A helical surface poses an awkward chemical problem for a binder. Its leucines, valines and aromatic rings lie among lysines and glutamates, so a partner must cover the greasy patches without stranding the charges beside them. The surface here belongs to a SNARE protein from Plasmodium, and the binder is an 89-residue minibinder with two helices joined by a loop.

Target sequence: MIEEENNTVHMEELERLVKNLPNQFNEKSSKCNNNLTSNISQEFYDEKKRAVTDILNKEKKKAYDDIENIKNYVLKNINIINEKNEGIRKQTDILNNERKQNLTCIINLENKIEIIKRMIM

Starting binder: MSRRRRRSREEEQEEKLEEFDEILEEFEEDLEELVDEALEVLDELPEDDDLSDEAWDPAPRKLRRLIRKVRRRIRKYHRRARRVARRNR

A model of the two together, with the target as the first chain:
Amino acid sequence: MIEEENNTVHMEELERLVKNLPNQFNEKSSKCNNNLTSNISQEFYDEKKRAVTDILNKEKKKAYDDIENIKNYVLKNINIINEKNEGIRKQTDILNNERKQNLTCIINLENKIEIIKRMIM
Amino acid sequence: MSRRRRRSREEEQEEKLEEFDEILEEFEEDLEELVDEALEVLDELPEDDDLSDEAWDPAPRKLRRLIRKVRRRIRKYHRRARRVARRNR
Repeated sequence: MIEEENNTVHMEELERLVKNLPNQFNEKSSKCNNNLTSNISQEFYDEKKRAVTDILNKEKKKAYDDIENIKNYVLKNINIINEKNEGIRKQTDILNNERKQNLTCIINLENKIEIIKRMIM
Repeated sequence: MSRRRRRSREEEQEEKLEEFDEILEEFEEDLEELVDEALEVLDELPEDDDLSDEAWDPAPRKLRRLIRKVRRRIRKYHRRARRVARRNR
């Protein structure tokens, strides 16, 4: 339910970072004296590369976890259903045993009635 | 319809869980490729022209396209996972 909002937050952060790259580079360049600032450019580049990688990996992990949470919810429901089916199976077994006992009693009574009928006749 | 009734509930539950594992595996591979693409775009940034602001303009567009692609793929896998979850209620 909130998973799309969370994905939007990380991706919005990434979009802002990417959009501001040119301005942030200009800001760093102007603080250094001019000429060859290749060491500063490389440090800036490496820092932004790490930042993009970190945000993307956070987004990947969050999206992975969201899918896994959906799976775990389904697994929880499967376990609940299996527990209920086990209970129904046990109840069915009890009822079948009661039917068997009742049938045995009926057969015994029928036999006694038949014996009594033969004695009267 | 009669074939669905022929499969046991246990077989349907197992198939469902296997589909989630397939989604997670495909998601991991797909997203790794997209992250690698983003890093490749970033590796290209300083090589052509470090001296001007306009050297950076193509990279933000490439990265924004890639970001939209990542978003679309995440939504695709989320929709697929939700469809599997809803199947057979």

All structures and changes in binding described here are computed, and none has been checked by experiment. Mutations are always in the binder, and each variant is built on, and compared with, the best design so far.

## Variant 1

In K16M+E32Y+D53E, Lys16 starts against target Val74, Glu32 forms a salt bridge with target Lys60, and Asp53 grazes target Asn26. Predicted binding is unchanged, and the starting design stays. Met16 loses its contact, Tyr32 rests on Lys60, and Glu53 hydrogen-bonds to Asn26, so gains and losses may cancel.

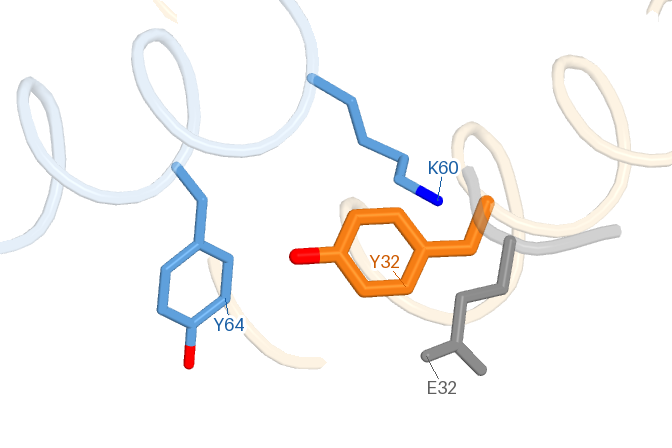
E32Y beside target Lys60 and Tyr64, with the old side chain in gray, the new one in orange and target residues in blue. Throughout, dashed lines are the polar contacts of just the one model drawn; only those that persist from model to model count as bonds in the text.

## Variant 2

R9K+L17Y+I67L+H78E alters Arg9, which brushes target Ile81 and Asn85, and Leu17, which sits on target Ile78. Ile67 covers target Met11, Leu14 and Glu15, while His78 meets target Ala63, Asp66 and Ile67. The set is computed to be strongly unfavorable and is dropped. No reliable complex emerges. Glu78 may repel Asp66, or Tyr17 may crowd its site, but neither is tested alone.

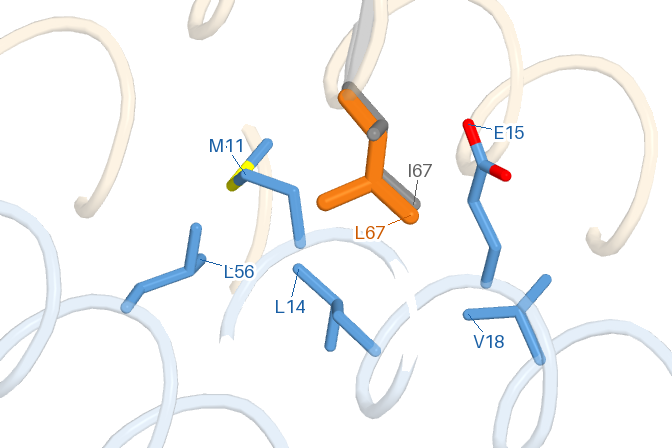
I67L overlaid on the earlier design's pose, with target Met11, Leu14, Glu15 and Val18.

## Variant 3

R64L replaces an arginine that only skims target Val18. Predicted affinity rises, making this the best design so far. Leu64 lies against Val18 and the target's Glu15 and Lys19. Leucine probably suits this spot because it can cover both the valine and the hydrocarbon stems of the charged residues, without placing a positive charge near Lys19.

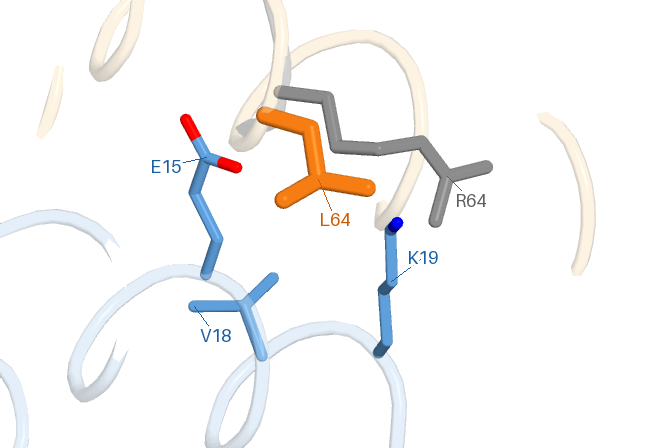
R64L with target Glu15, Val18 and Lys19.

## Variant 4

In R6K+L24F+L63Y+R71N, Arg6 has no lasting partner, Leu24 touches target Tyr64 and Ile67, and Leu63 touches target Val18. Arg71 lies along target Thr8 and Met11 and pairs with Glu15. The variant is expected to be a much weaker binder and is discarded. The complex cannot be placed with confidence, perhaps because aromatic rings overfill the leucine sites, though the cause is not isolated.

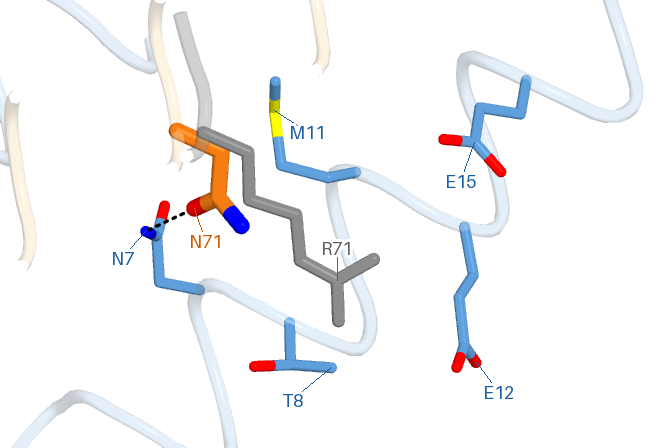
R71N with target Thr8, Met11, Glu12 and Glu15.

## Variant 5

A38I+P60V+R89L changes Ala38, just within reach of target Leu56, Pro60, which rests on target Pro22, and the unengaged Arg89. Predicted binding is improved, and all three carry forward. Ile38 now presses on Leu56, Val60 keeps the Pro22 contact, and Leu89 grazes target Ile78. Fuller nonpolar packing could explain the gain, as could removing a proline from a helix.

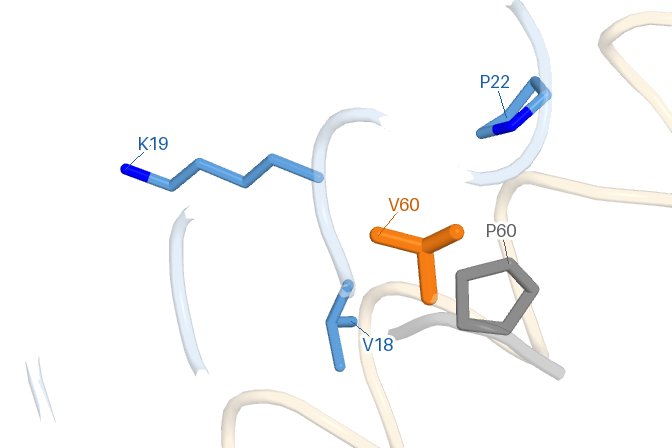
P60V with target Val18, Lys19 and Pro22.

## Variant 6

L31D+W56E+L89A involves Leu31 on target Lys60, Trp56 on target Leu21, Pro22, Phe25 and Tyr45, and Leu89 at the edge of target Ile78. Predicted affinity falls sharply, and the mutations are left behind. No dependable binding arrangement is found. The likeliest culprit is Glu56, which puts a charge where a broad ring covered a hydrophobic patch, although the other mutations may contribute.

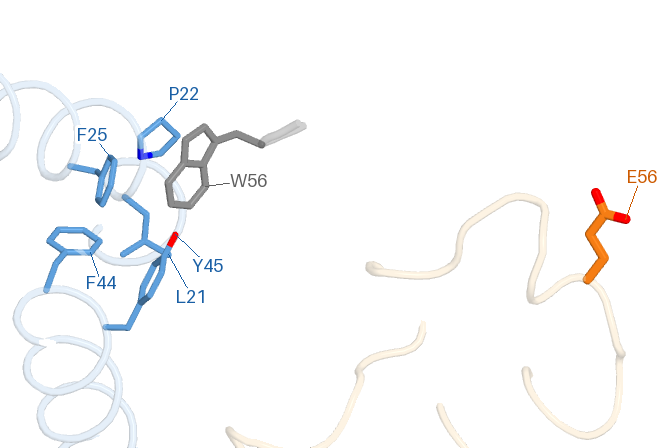
W56E overlaid on the earlier design's pose, with target Leu21, Pro22, Phe25, Phe44 and Tyr45.

## Variant 7

In E32D+L42F+P58R+H78K, Glu32 and Pro58 currently lack steady partners. Leu42 touches target Lys49 and Val52, and His78 lies by target Asp66 while hydrogen-bonding to the Ala63 backbone. The combination is predicted to be advantageous and becomes the best design so far.

Asp32 forms a salt bridge with target Lys60, and Lys78 exchanges the hydrogen bond for one with Asp66's charge, another salt bridge. Phe42 keeps the old contacts and also reaches target Leu21, Tyr45 and Lys48, while Arg58 stays unengaged. Better charge pairing and a better-filled pocket are both plausible causes.

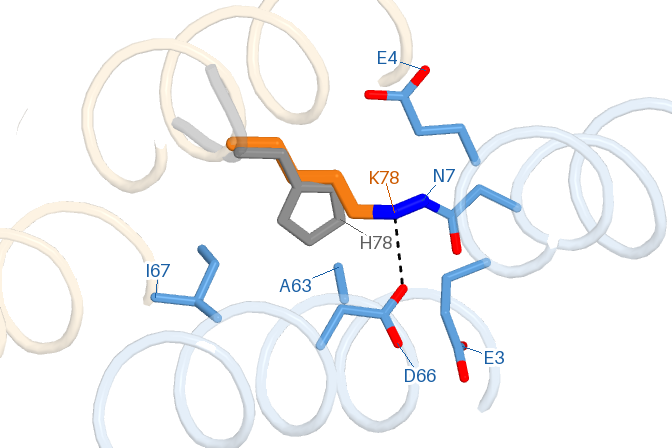
H78K with target Ala63, Asp66, Ile67 and Asn7.

## Variant 8

E47T+L63I+V70T changes Glu47, which makes a backbone hydrogen bond to target Ser41, along with Leu63 on target Val18 and Val70 on target Met11. Predicted binding holds steady, so nothing is kept. Thr47 only brushes Ser41, but Ile63 and Thr70 retain their partners, probably because their sizes match the originals.

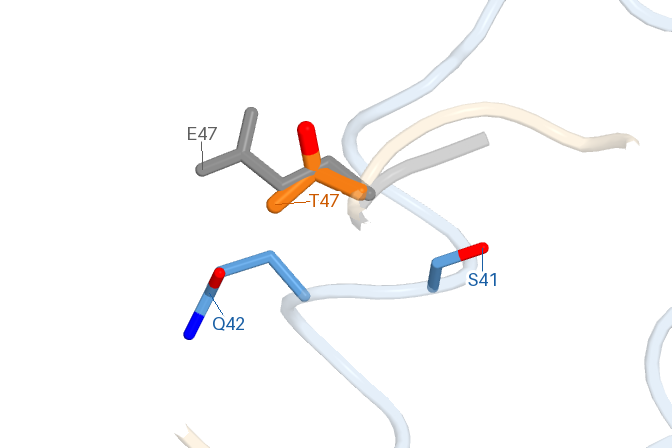
E47T with target Ser41 and Gln42.

## Variant 9

In L24K+L51P+V60N+R71K, Leu24 lies on target Tyr64 and Ile67, and Leu51 skims target Phe25 and Tyr45. Val60 touches target Pro22, and Arg71 pairs with target Glu15. The set is predicted to be tolerated, without gain, and is not adopted. Lys24 keeps its packing and pairs with target Glu68, but approaches target Lys71, a possible offset. Pro51 settles on Phe25, Asn60 loosens its contact, and Lys71 of the binder preserves the salt bridge.

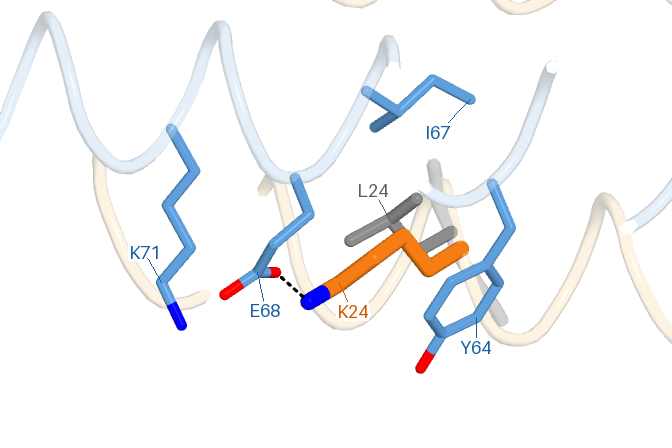
L24K with target Tyr64, Ile67, Glu68 and Lys71.

## Variant 10

F42Y+L63E+I67V+R71Q alters Phe42 in the pocket around target Tyr45, Leu63 on target Val18, Ile67 on target Met11, Leu14 and Val18, and Arg71 at target Glu15. The result is computed to be neutral and is set aside. Tyr42 and Glu63 keep the old contacts, while Val67 loses Val18. Gln71 gives up the salt bridge and hydrogen-bonds to target Asn7, suggesting that this charge pair is dispensable.

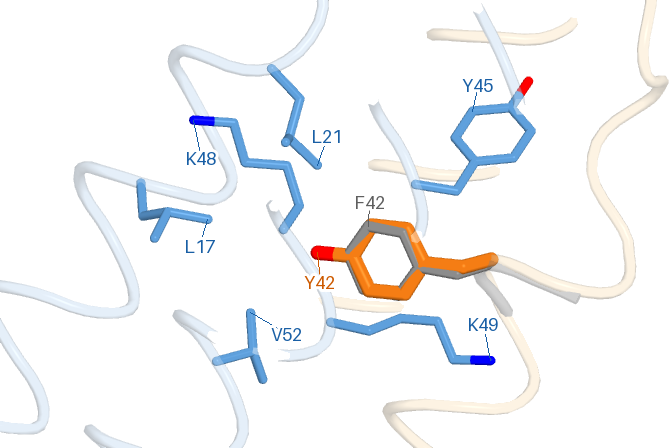
F42Y with target Leu21, Tyr45, Lys48, Lys49 and Val52.

## Variant 11

In V35I+E47P+D49G, Val35 touches target Leu56, Glu47 and Asp49 hydrogen-bond to target Ser41, and Asp49 also meets target Ile40. Predicted affinity stays level, and the variant goes no further. Ile35 still touches Leu56, and Pro47 makes only glancing contacts. Gly49 bonds to Ser41 through its backbone, which may make a side chain unnecessary.

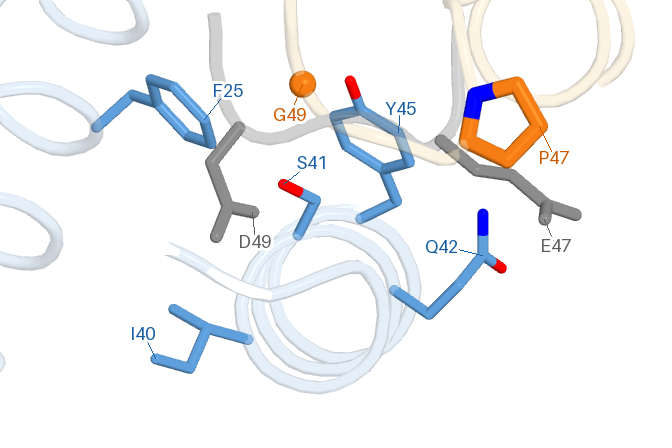
D49G and E47P with target Ile40, Ser41, Gln42 and Tyr45.

## Variant 12

L17S shrinks a leucine that lies against target Lys71, Leu75 and Ile78. Predicted binding is unchanged, so the leucine stays. Ser17 retains only Leu75, while binder Gln13 and Lys16 shift to new partners. This end of the helix seems able to rearrange around a smaller residue.

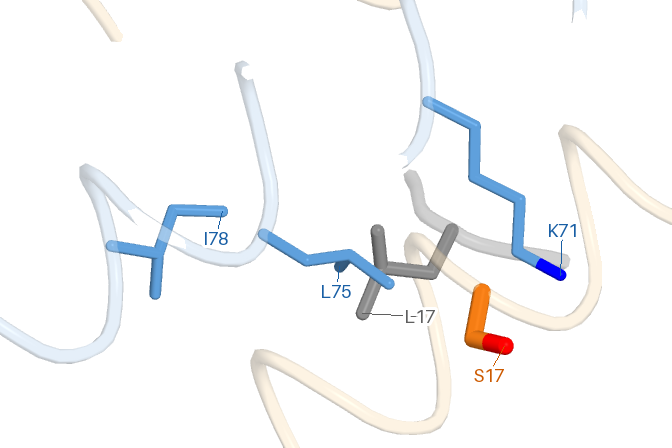
L17S with target Lys71, Leu75 and Ile78.

## Variant 13

D32P+V35S+L51W+L89I changes Asp32, paired with target Lys60, Val35 on target Leu56, Leu51 near target Phe25 and Tyr45, and the now unengaged Leu89. The variant is expected to bind about equally well and is not retained. Pro32 and Ser35 nearly lose contact, and Ile89 remains free. Trp51 covers both aromatic rings and hydrogen-bonds to Tyr45, possibly compensating.

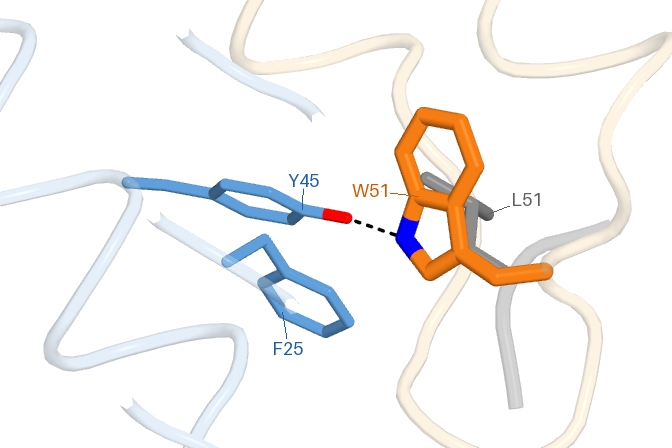
L51W with target Phe25 and Tyr45.

## Variant 14

In D21E+I38L+D48T+R82E, Asp21 pairs with target Lys71, and Ile38 rests on target Leu56. Asp48 has a backbone bond to target Ser41, and Arg82 grazes target Ile70. The computed effect is neutral, and the design stands. Glu21 and Thr48 preserve their interactions. Leu38 packs more loosely and Glu82 nears target Glu3, yet these apparent drawbacks have no clear net cost.

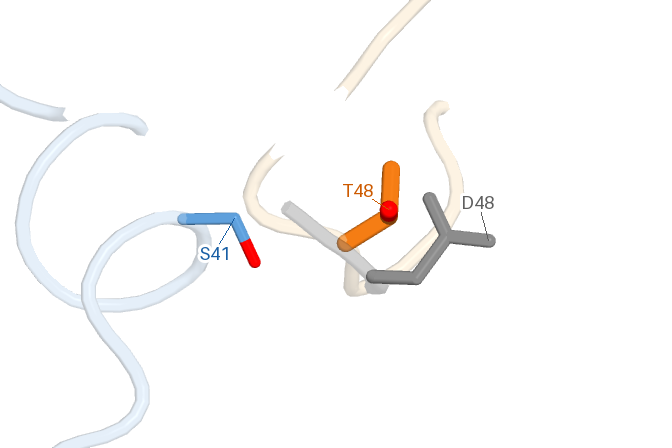
D48T with target Ser41.

## Variant 15

L31P+E47D+R71K+R82N alters Leu31 on target Lys60, Glu47 at target Ser41, Arg71 at target Glu15, and Arg82 near target Ile70. The mutations are predicted to be tolerated but are not carried forward. Asp47, Lys71 and Asn82 largely reproduce the old contacts. Pro31 loses Lys60, and the contacts do not explain why a mid-helix proline is accepted.

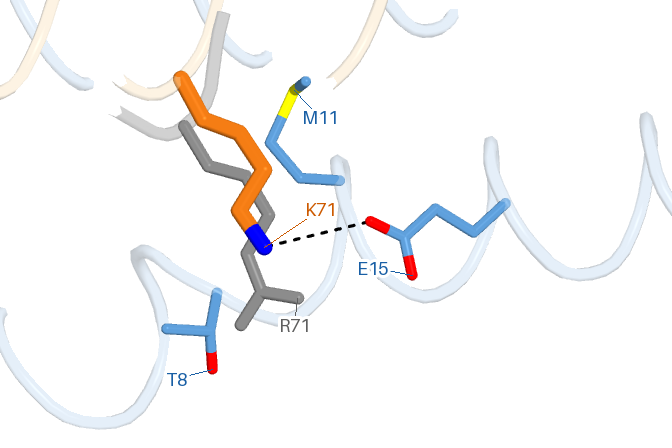
R71K with target Thr8, Met11 and Glu15.

## Variant 16

In Q13N+V35I+D50I, Gln13 touches target Ile78 and hydrogen-bonds to target Asn82, Val35 meets target Leu56, and Asp50 has no regular partner. Predicted affinity neither rises nor falls, so the previous design remains. The shorter Asn13 loses the hydrogen bond, Ile35 keeps Leu56, and Ile50 reaches target Phe25, perhaps an even trade.

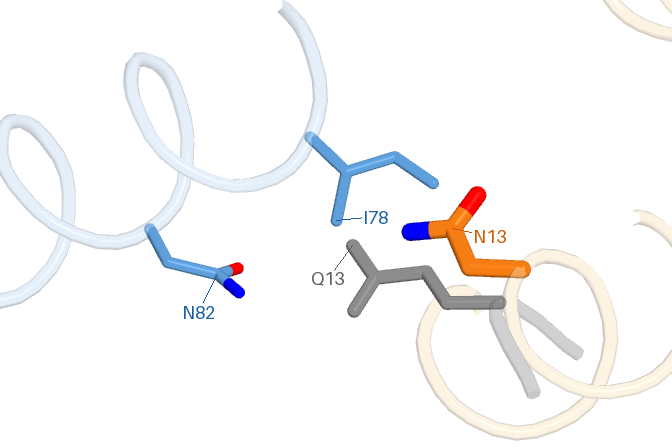
Q13N with target Ile78 and Asn82.

## Variant 17

L24K+R71K+R75K changes Leu24 on target Tyr64 and Ile67, Arg71 at target Glu15, and the unengaged Arg75. Predicted binding is much the same, and none is kept. Lys24 again sits between the target's Glu68 and Lys71, its long stem apparently standing in for leucine. Binder Lys71 maintains the salt bridge, and Lys75 finds no partner.

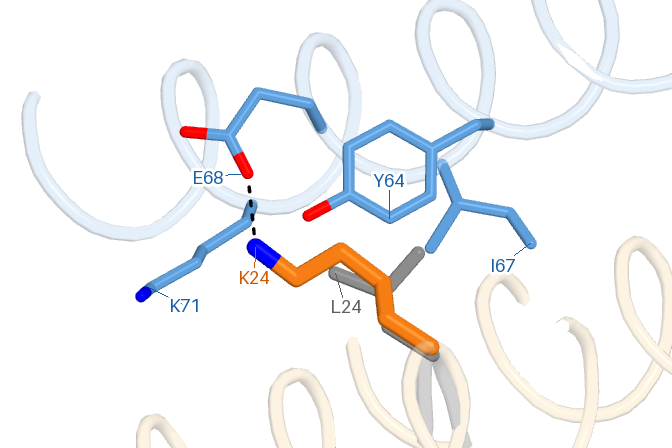
L24K with target Tyr64, Ile67, Glu68 and Lys71.

## Variant 18

In L31I+D49E+L51P, Leu31 touches target Lys60, Asp49 meets target Ile40 and hydrogen-bonds to Ser41, and Leu51 skims target Phe25 and Tyr45. The set is computed to be neutral and is not adopted. Ile31 keeps its contact, and Glu49 loses the hydrogen bonds. Pro51 and binder Asp50 settle against Phe25, which may make up the difference.

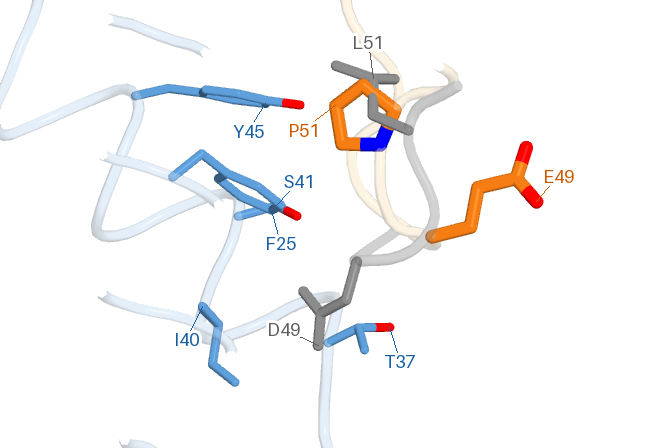
D49E and L51P with target Phe25, Ile40, Ser41 and Tyr45.

## What this target wants

The best design overall is variant 7, carrying E32D+A38I+L42F+P58R+P60V+R64L+H78K+R89L. It is predicted to bind far better than the start, with a confidently modelled interface.

Final binder: MSRRRRRSREEEQEEKLEEFDEILEEFEEDLDELVDEILEVFDELPEDDDLSDEAWDRAVRKLLRLIRKVRRRIRKYKRRARRVARRNL

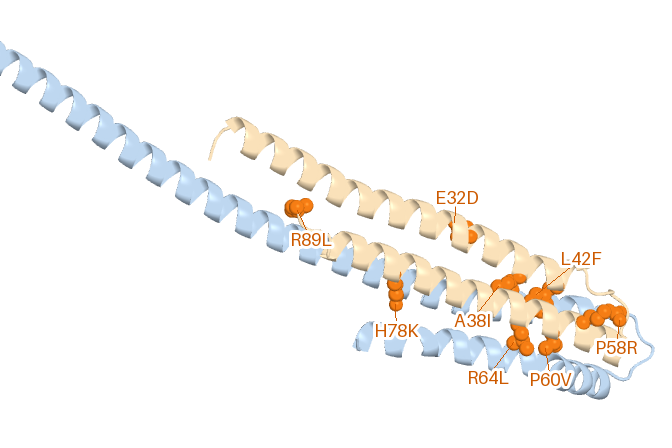
The final complex, with the target in pale blue, the binder in pale orange and side chains that differ from the start as orange spheres.

The predictions favor nonpolar coverage along both binder helices. Leu64, over target Val18, is the only gain traced to a single mutation. The favored design also has Trp56 on the patch around target Phe25, an aromatic ring at 42 beside target Tyr45, and aliphatic residues at 38, 60 and 67. Binder Phe20 and Phe27 add further packing, though neither was varied.

Around that packing, the models favor complementary charges: an acid at binder position 21 for target Lys71, acids at 32 and 43 for target Lys60 and Lys49, and lysine at 78 for target Asp66. Some pairs, including those at 32 and 71, can be lost in variants with no net predicted penalty. Loop positions 47 to 51 accept many side chains, with no predicted gain.

The predictions argue for caution with an acid at 56 or 78, and with aromatic rings at 17, 24 or 63, where nonaromatic replacements are tolerated. Each of these appeared only alongside other mutations, so they remain suspects rather than established causes.